# Side-chain replacements in an antibody Fv against a DUF4167 protein

The target was a DUF4167 domain-containing protein from Archangiaceae, possibly a single domain of it: MTSAPQDTPQQPLTDEQKAEQYAQKIREHLEAARQLAADAGQLALHHGHAEATRRYVQLGKQLEFSEKIRGHAETADMRSYRHTEG

The starting Fv was: VH: QVQLQQSGPRLVRPSQTLSLTCAISGDSVSRRGTAWSWIRQSPSRGLEWLGRTNYIFRWKNDYAVSVKSRITVNPDTSRNQFTLQLNSVTPEDTALYYCARSGGGSSFFEYNSLAYWGQGTLVTVSS VL: QSALTQPASVSGSPGQSITISCTGTSSDDVFDFGVNWYQQHPDKAPKVLLYEVSKRASGVSSRFSGSKSGNTASLTISGLQAEDQADYHCSSVLDGGQIVFGGGTKLTVL

This is the structural model for those sequences.
Amino acid sequence: MTSAPQDTPQQPLTDEQKAEQYAQKIREHLEAARQLAADAGQLALHHGHAEATRRYVQLGKQLEFSEKIRGHAETADMRSYRHTEG
Amino acid sequence: QVQLQQSGPRLVRPSQTLSLTCAISGDSVSRRGTAWSWIRQSPSRGLEWLGRTNYIFRWKNDYAVSVKSRITVNPDTSRNQFTLQLNSVTPEDTALYYCARSGGGSSFFEYNSLAYWGQGTLVTVSS
Amino acid sequence: QSALTQPASVSGSPGQSITISCTGTSSDDVFDFGVNWYQQHPDKAPKVLLYEVSKRASGVSSRFSGSKSGNTASLTISGLQAEDQADYHCSSVLDGGQIVFGGGTKLTVL
Repeated sequence: MTSAPQDTPQQPLTDEQKAEQYAQKIREHLEAARQLAADAGQLALHHGHAEATRRYVQLGKQLEFSEKIRGHAETADMRSYRHTEG
Repeated sequence: QVQLQQSGPRLVRPSQTLSLTCAISGDSVSRRGTAWSWIRQSPSRGLEWLGRTNYIFRWKNDYAVSVKSRITVNPDTSRNQFTLQLNSVTPEDTALYYCARSGGGSSFFEYNSLAYWGQGTLVTVSS
Repeated sequence: QSALTQPASVSGSPGQSITISCTGTSSDDVFDFGVNWYQQHPDKAPKVLLYEVSKRASGVSSRFSGSKSGNTASLTISGLQAEDQADYHCSSVLDGGQIVFGGGTKLTVL
């Protein structure tokens, strides 16, 4: 990651800056979804809704995996922006 | 830095109500995603979860089947504490009582991981 | 007695590995919602070691590991040390949110 992703020209963001913003926003939404899945799972557990509980637990795990993929995608993208002149 | 400090009587007579308090520092009893439990331990029954209170959109309480008819766990947001009341006690309720917190993260499994414990209160129920 | 069965005691020598089992007595789904392990030294409150079967709590040594197969969960302690001598309790969460504990295992380090 560059140390200055906030250096926006007077005009629209560069494609690299946009890519960083998309990656950051996706991370934020995945984290919010993970928190909600955990809450929904616990509520289902409290009421003895075992199948719903299992599904929300599975969803939470898939969201963790999705964040890993998002992180790998961002790393690859930023590497391409920074290293590709060779 | 979360600390749980227990208080309450150490001797209770049969048929009376056992009341214990767990004061919380470094956290809030009403923080979303946390659960606040009472557990007891005796030589004959080992560790036994008694019940909890937690906040998921509203206050919800869960109680162990074995004590469900006699137990109440209440949060007290103004004093940042939670209490145990166990009615109609008998000598079989003699035990070391603990309060504990679980949750505080973003994973389903953390809701039931008892990561912070009070110091314990030995309560004897005797004539 | 307990819905979760543990051996009453296990022993090992410094440097060895030992395993403590925790078996559900009636149901294949007893660990569907996780397994927790607690360590308890004499006159101390329990301390969480593992949750979600194999995840270590903050500050817990990698010498502690966990696994599950069917209705049996296992805690393994490698590189056994004298300070590992303690009681160990397994726990699970049943449908409806009930928390249950095993009867506990006393580990002796010889």

The site was mostly helical, running from target Glu31 to Glu64 with a short loop at Gly48 and His49. Binder residues carry HC (heavy chain) or LC (light chain), and numbered residues without either belong to the target. Numbering is sequential along each chain. Every structure and outcome here reflects a computed view of the interface, and none was measured in a lab. Each variant was compared with the reference, the best design up to that point.

## 1. HC Phe108 to Tyr

This CDR-H3 ring sat among target Ala38, Gly41, Gln42, Leu45, Thr53 and Val57. With tyrosine, predicted binding was far weaker. The variant could not be placed reliably on the target, so its contacts were unknown. The snug, largely nonpolar pocket probably could not accommodate a hydroxyl.

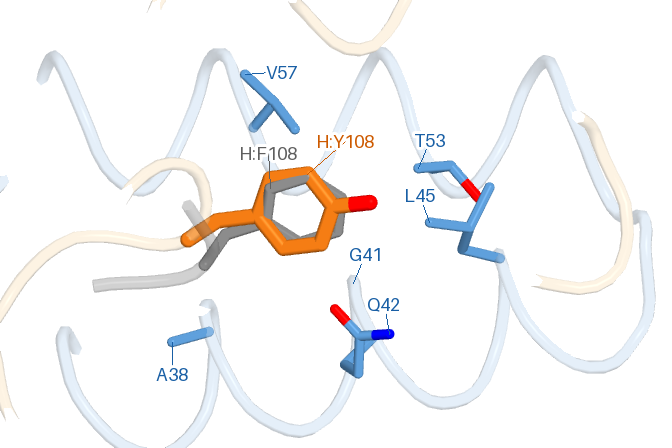
HC Phe108 (gray) to Tyr (orange), with target Ala38, Gly41, Gln42, Leu45, Thr53 and Val57 in blue. In every panel, a dashed line is a polar contact in that particular model; the text follows the consensus of the predictions, so the two can differ.

## 2. HC Tyr111 to Arg

The CDR-H3 tyrosine lay against Ala38 and Gln42 and hydrogen-bonded to Asp39. Predicted affinity was much higher with arginine, and this variant became the reference. Arginine kept those neighbors, formed a salt bridge with Asp39 and hydrogen-bonded to Gln42. Pairing a positive charge with the carboxylate likely drove the gain.

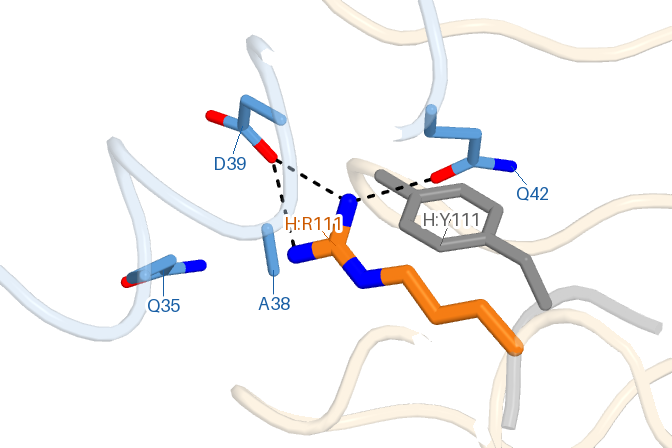
HC Tyr111 to Arg, with target Gln35, Ala38, Asp39 and Gln42.

## 3. LC Asp95 to Asn

In CDR-L3, the aspartate rested against Gly48 and Ala50. The replacement left predicted binding about the same and was not kept. Asparagine hydrogen-bonded to the backbone of both residues, perhaps only substituting for bonds to water.

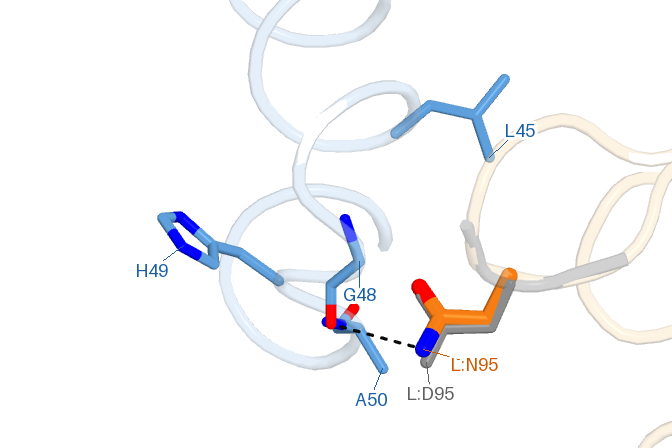
LC Asp95 to Asn, with target Leu45, Gly48, His49 and Ala50.

## 4. HC Arg52 to Lys

This CDR-H2 arginine touched His46 and hydrogen-bonded to it. Lysine gave similar predicted affinity, so arginine stayed. The shorter side chain made no lasting target contact, suggesting that this link to His46 was dispensable.

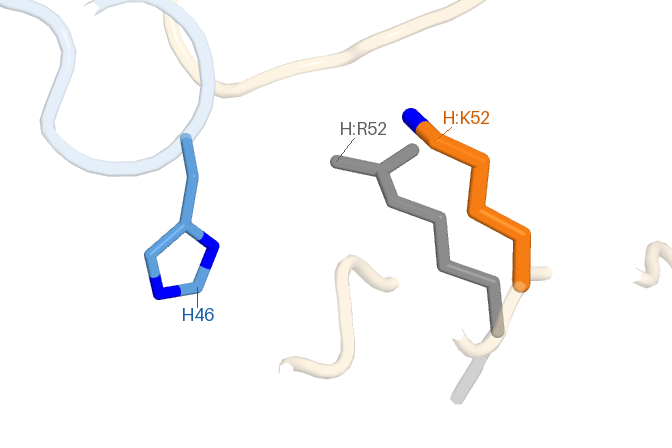
HC Arg52 to Lys, with target His46.

## 5. HC Arg58 to Thr

Also in CDR-H2, this arginine only grazed His47. Predicted binding was essentially unchanged, and the reference stood. Threonine had no consistent contact with the target, and the position seemed too peripheral for its charge to matter.

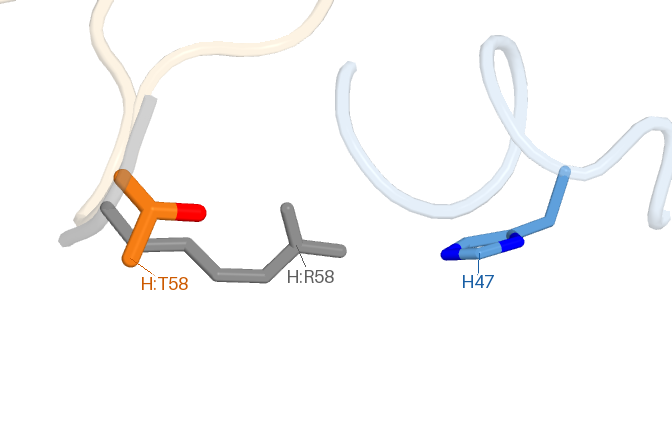
HC Arg58 to Thr, with target His47.

## 6. LC Leu94 to Tyr

The CDR-L3 leucine made glancing contact with Leu45. Predicted affinity held level with tyrosine, which was not carried forward. The ring also just brushed Leu45, so its extra bulk apparently added no useful surface.

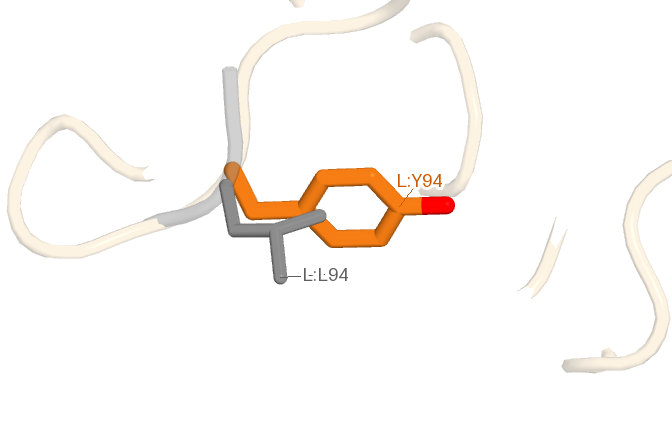
LC Leu94 to Tyr, with no target residue near enough to draw.

## 7. HC Arg111 to His

The arginine contacted Ala38, paired with Asp39 and hydrogen-bonded to Gln42. Histidine made predicted binding much weaker, and arginine was retained. Only contact with Gln42 survived at this position. Shorter and mostly neutral, histidine probably lacked both the reach and the charge to engage Asp39.

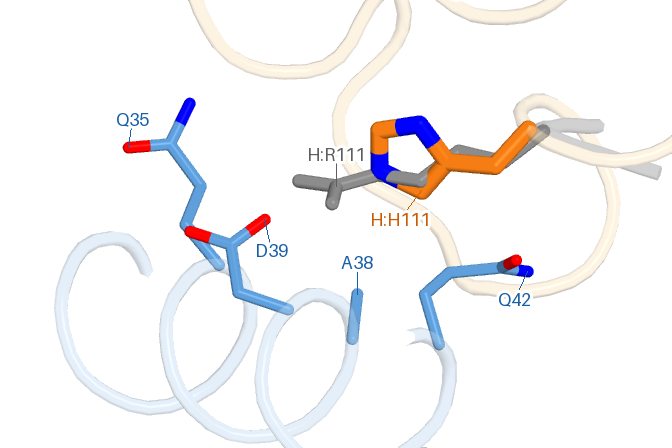
HC Arg111 to His, with target Gln35, Ala38, Asp39 and Gln42.

## 8. HC Ser106 to Leu

This CDR-H3 serine hydrogen-bonded to Glu31 and lay beside Arg34 and Gln35. There was no clear change in predicted affinity, so serine remained. Leucine touched the same residues without the hydrogen bond, plausibly an even trade of polar bonding for surface contact.

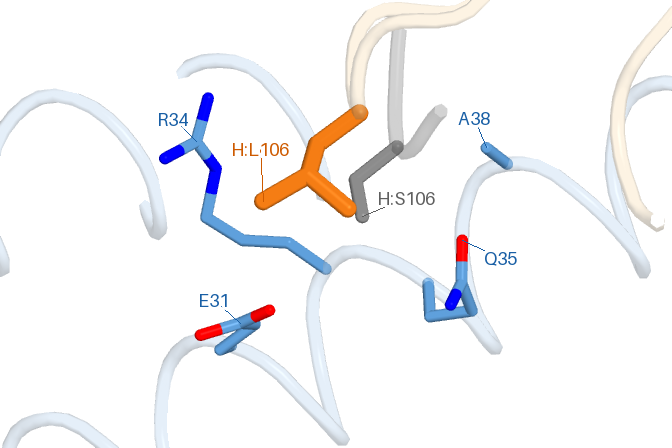
HC Ser106 to Leu, with target Glu31, Arg34, Gln35 and Ala38.

## 9. HC Asn54 to Tyr

From CDR-H2, the asparagine hydrogen-bonded to Gln42. Predicted binding was stronger with tyrosine, which joined HC Arg111 in the reference. The ring leaned on Gln42, while hydrogen bonds appeared between the HC Asn61 backbone and His46, and between HC Asn112 and Gln42. A broad aromatic face may have seated this region better than the small amide.

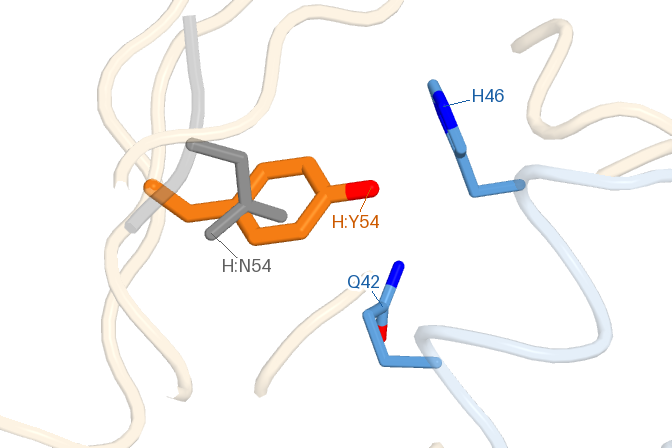
HC Asn54 to Tyr, with target Gln42 and His46.

## 10. HC Asn112 to Ser

In the new reference, this CDR-H3 asparagine hydrogen-bonded to Gln42. Serine gave comparable predicted affinity and was not adopted. It lost touch with the target, but HC Arg111 and the HC Gly33 backbone picked up bonds to Gln42, possibly compensating.

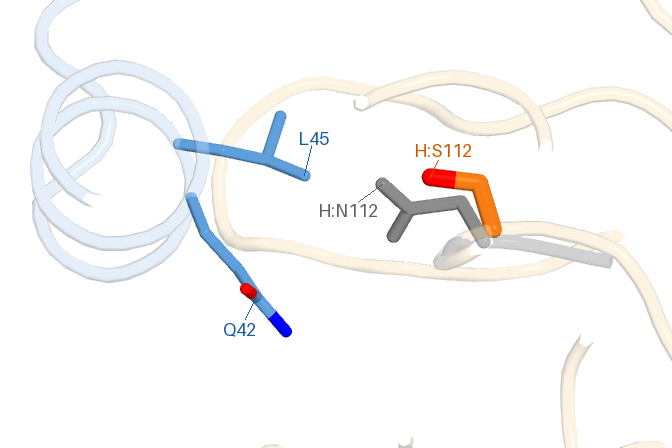
HC Asn112 to Ser, with target Gln42 and Leu45.

## 11. HC Arg32 to Met

The CDR-H1 arginine lay along Gln35, hydrogen-bonded to it and formed a salt bridge with Asp39. Predicted affinity was lower with methionine, so arginine stayed. Methionine scarcely reached Asp39, while HC Phe57 lost contact with Leu43 and HC Lys60 with His46. Either the local losses or the loosening of CDR-H2 could have contributed.

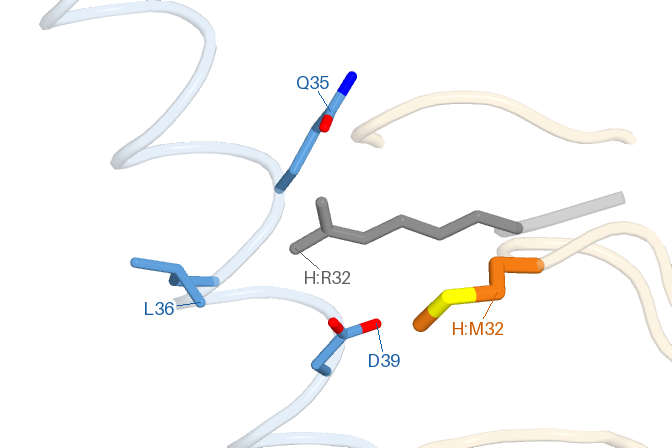
HC Arg32 to Met, with target Gln35, Leu36 and Asp39.

## 12. HC Asn61 to Lys

This CDR-H2 residue bonded to His46 through its backbone. With lysine, predicted binding was much the same, and the reference held. Only a marginal contact with His46 remained, so the bond apparently contributed little.

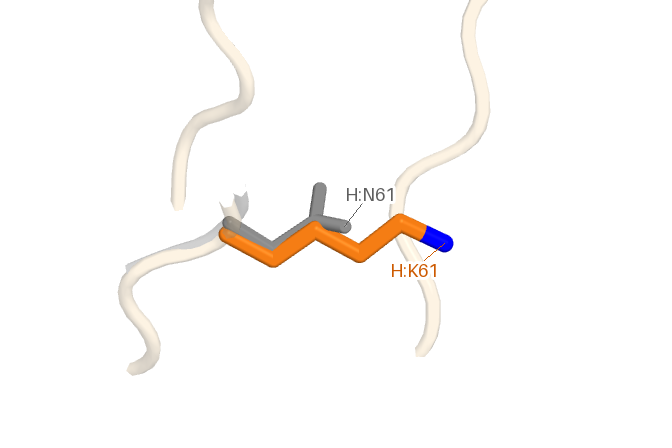
HC Asn61 to Lys, with no target residue near enough to draw.

## 13. HC Tyr54 to Glu

The tyrosine ring rested on Gln42. Glutamate gave far lower predicted affinity and was dropped. It hydrogen-bonded to Gln42 and His46, but neighboring CDR-H2 residues lost contacts with Leu43 and His46. Stripping water from a carboxylate likely cost more than the new bonds returned.

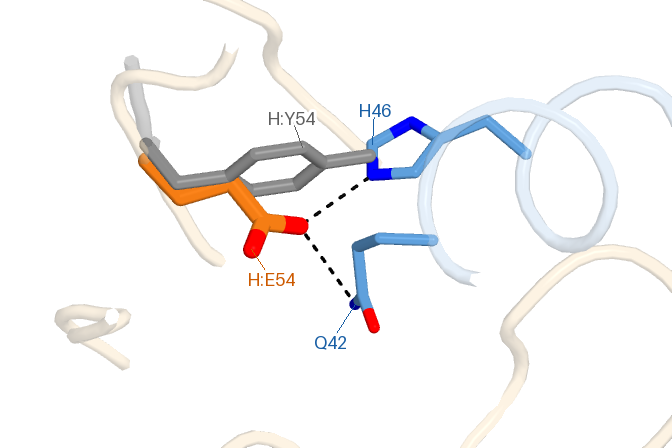
HC Tyr54 to Glu, with target Gln42 and His46.

## 14. HC Arg32 to Gly

This replacement removed the side chain that engaged Gln35 and Asp39. Predicted binding was about equal, and arginine remained in the reference. Glycine made no stable target contact, so this salt bridge appeared optional. Its loss alone therefore could not account for the methionine result, which may have reflected the disturbance in CDR-H2.

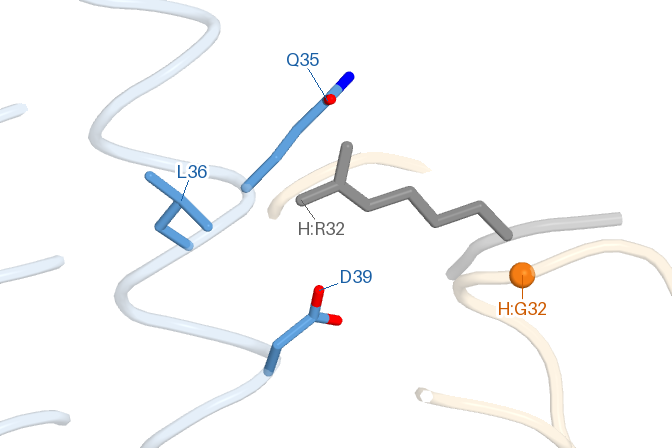
HC Arg32 to Gly, with target Gln35, Leu36 and Asp39.

## 15. HC Ile56 to Arg

The CDR-H2 isoleucine nestled against Asp39 and Leu43. Predicted binding became far weaker with arginine, and isoleucine was kept. Arginine touched Leu43 but formed no salt bridge with Asp39. HC Tyr54 shifted from Gln42 to His46, and HC Phe57 left Leu43, suggesting that the long, charged side chain disrupted the loop's fit.

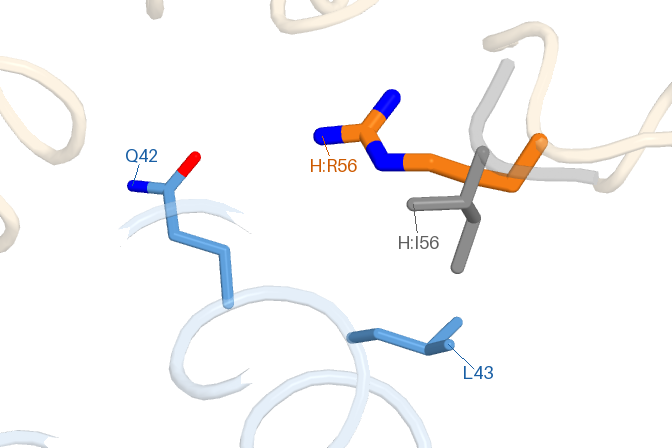
HC Ile56 to Arg, with the old binder overlaid on the new pose beside target Gln42 and Leu43.

## 16. HC Lys60 to Leu

This CDR-H2 lysine lay against His46. Leucine gave higher predicted affinity and entered the reference. It touched the same histidine, so the contacts did not explain the gain. Possibly it covered the ring without the cost of partly burying a charge.

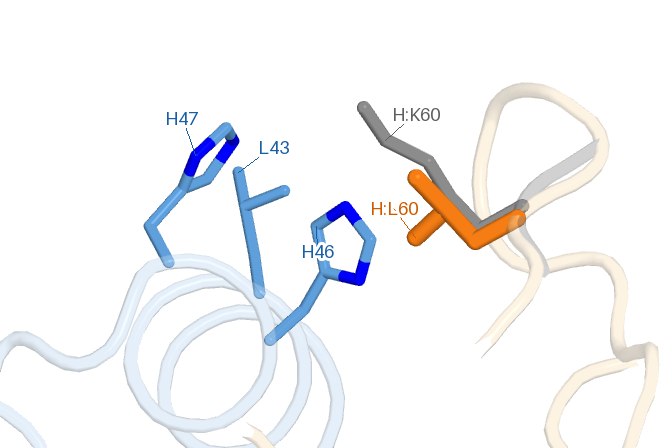
HC Lys60 to Leu, with target Leu43, His46 and His47.

## 17. LC Phe33 to Leu

The CDR-L1 phenylalanine spanned Leu45, Thr53 and Arg54. Predicted affinity hardly moved, and phenylalanine stayed. Leucine reached only Thr53, but LC Asp32 gained contact with Arg54 and LC Asp95 formed a salt bridge to it, perhaps offsetting the smaller side chain.

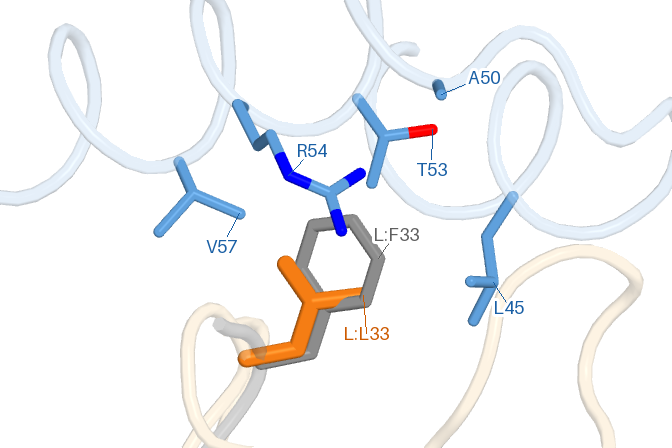
LC Phe33 to Leu, with target Leu45, Ala50, Thr53, Arg54 and Val57.

## The final design and what the predictions favor

The best design was variant 16, which combined HC Tyr111 to Arg, HC Asn54 to Tyr and HC Lys60 to Leu. Its predicted binding was far stronger than that of the starting Fv, and its interface was modelled with confidence.

Its sequence was: VH: QVQLQQSGPRLVRPSQTLSLTCAISGDSVSRRGTAWSWIRQSPSRGLEWLGRTYYIFRWLNDYAVSVKSRITVNPDTSRNQFTLQLNSVTPEDTALYYCARSGGGSSFFERNSLAYWGQGTLVTVSS VL: QSALTQPASVSGSPGQSITISCTGTSSDDVFDFGVNWYQQHPDKAPKVLLYEVSKRASGVSSRFSGSKSGNTASLTISGLQAEDQADYHCSSVLDGGQIVFGGGTKLTVL

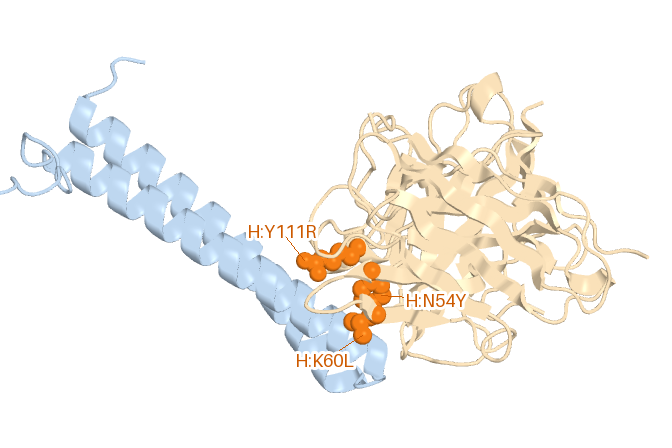
The final complex, with the target pale blue, the binder pale orange and the side chains that differ from the start as orange spheres.

In CDR-H3, the predictions favored HC Phe108 in the pocket lined by Gly41, Leu45, Thr53 and Val57, and the long, positive HC Arg111 opposite Asp39. In CDR-H2, they favored uncharged, largely hydrophobic side chains: HC Tyr54 on Gln42, HC Ile56 on Leu43 and HC Leu60 on His46.

They argued against adding a hydroxyl to HC Phe108, shortening HC Arg111 to histidine, or placing glutamate at HC 54, arginine at HC 56 or methionine at HC 32. The tested light-chain positions and several polar heavy-chain contacts tolerated replacement. Extra hydrogen bonds alone did not reliably raise predicted affinity, and fit and the placement of charge appeared to matter more.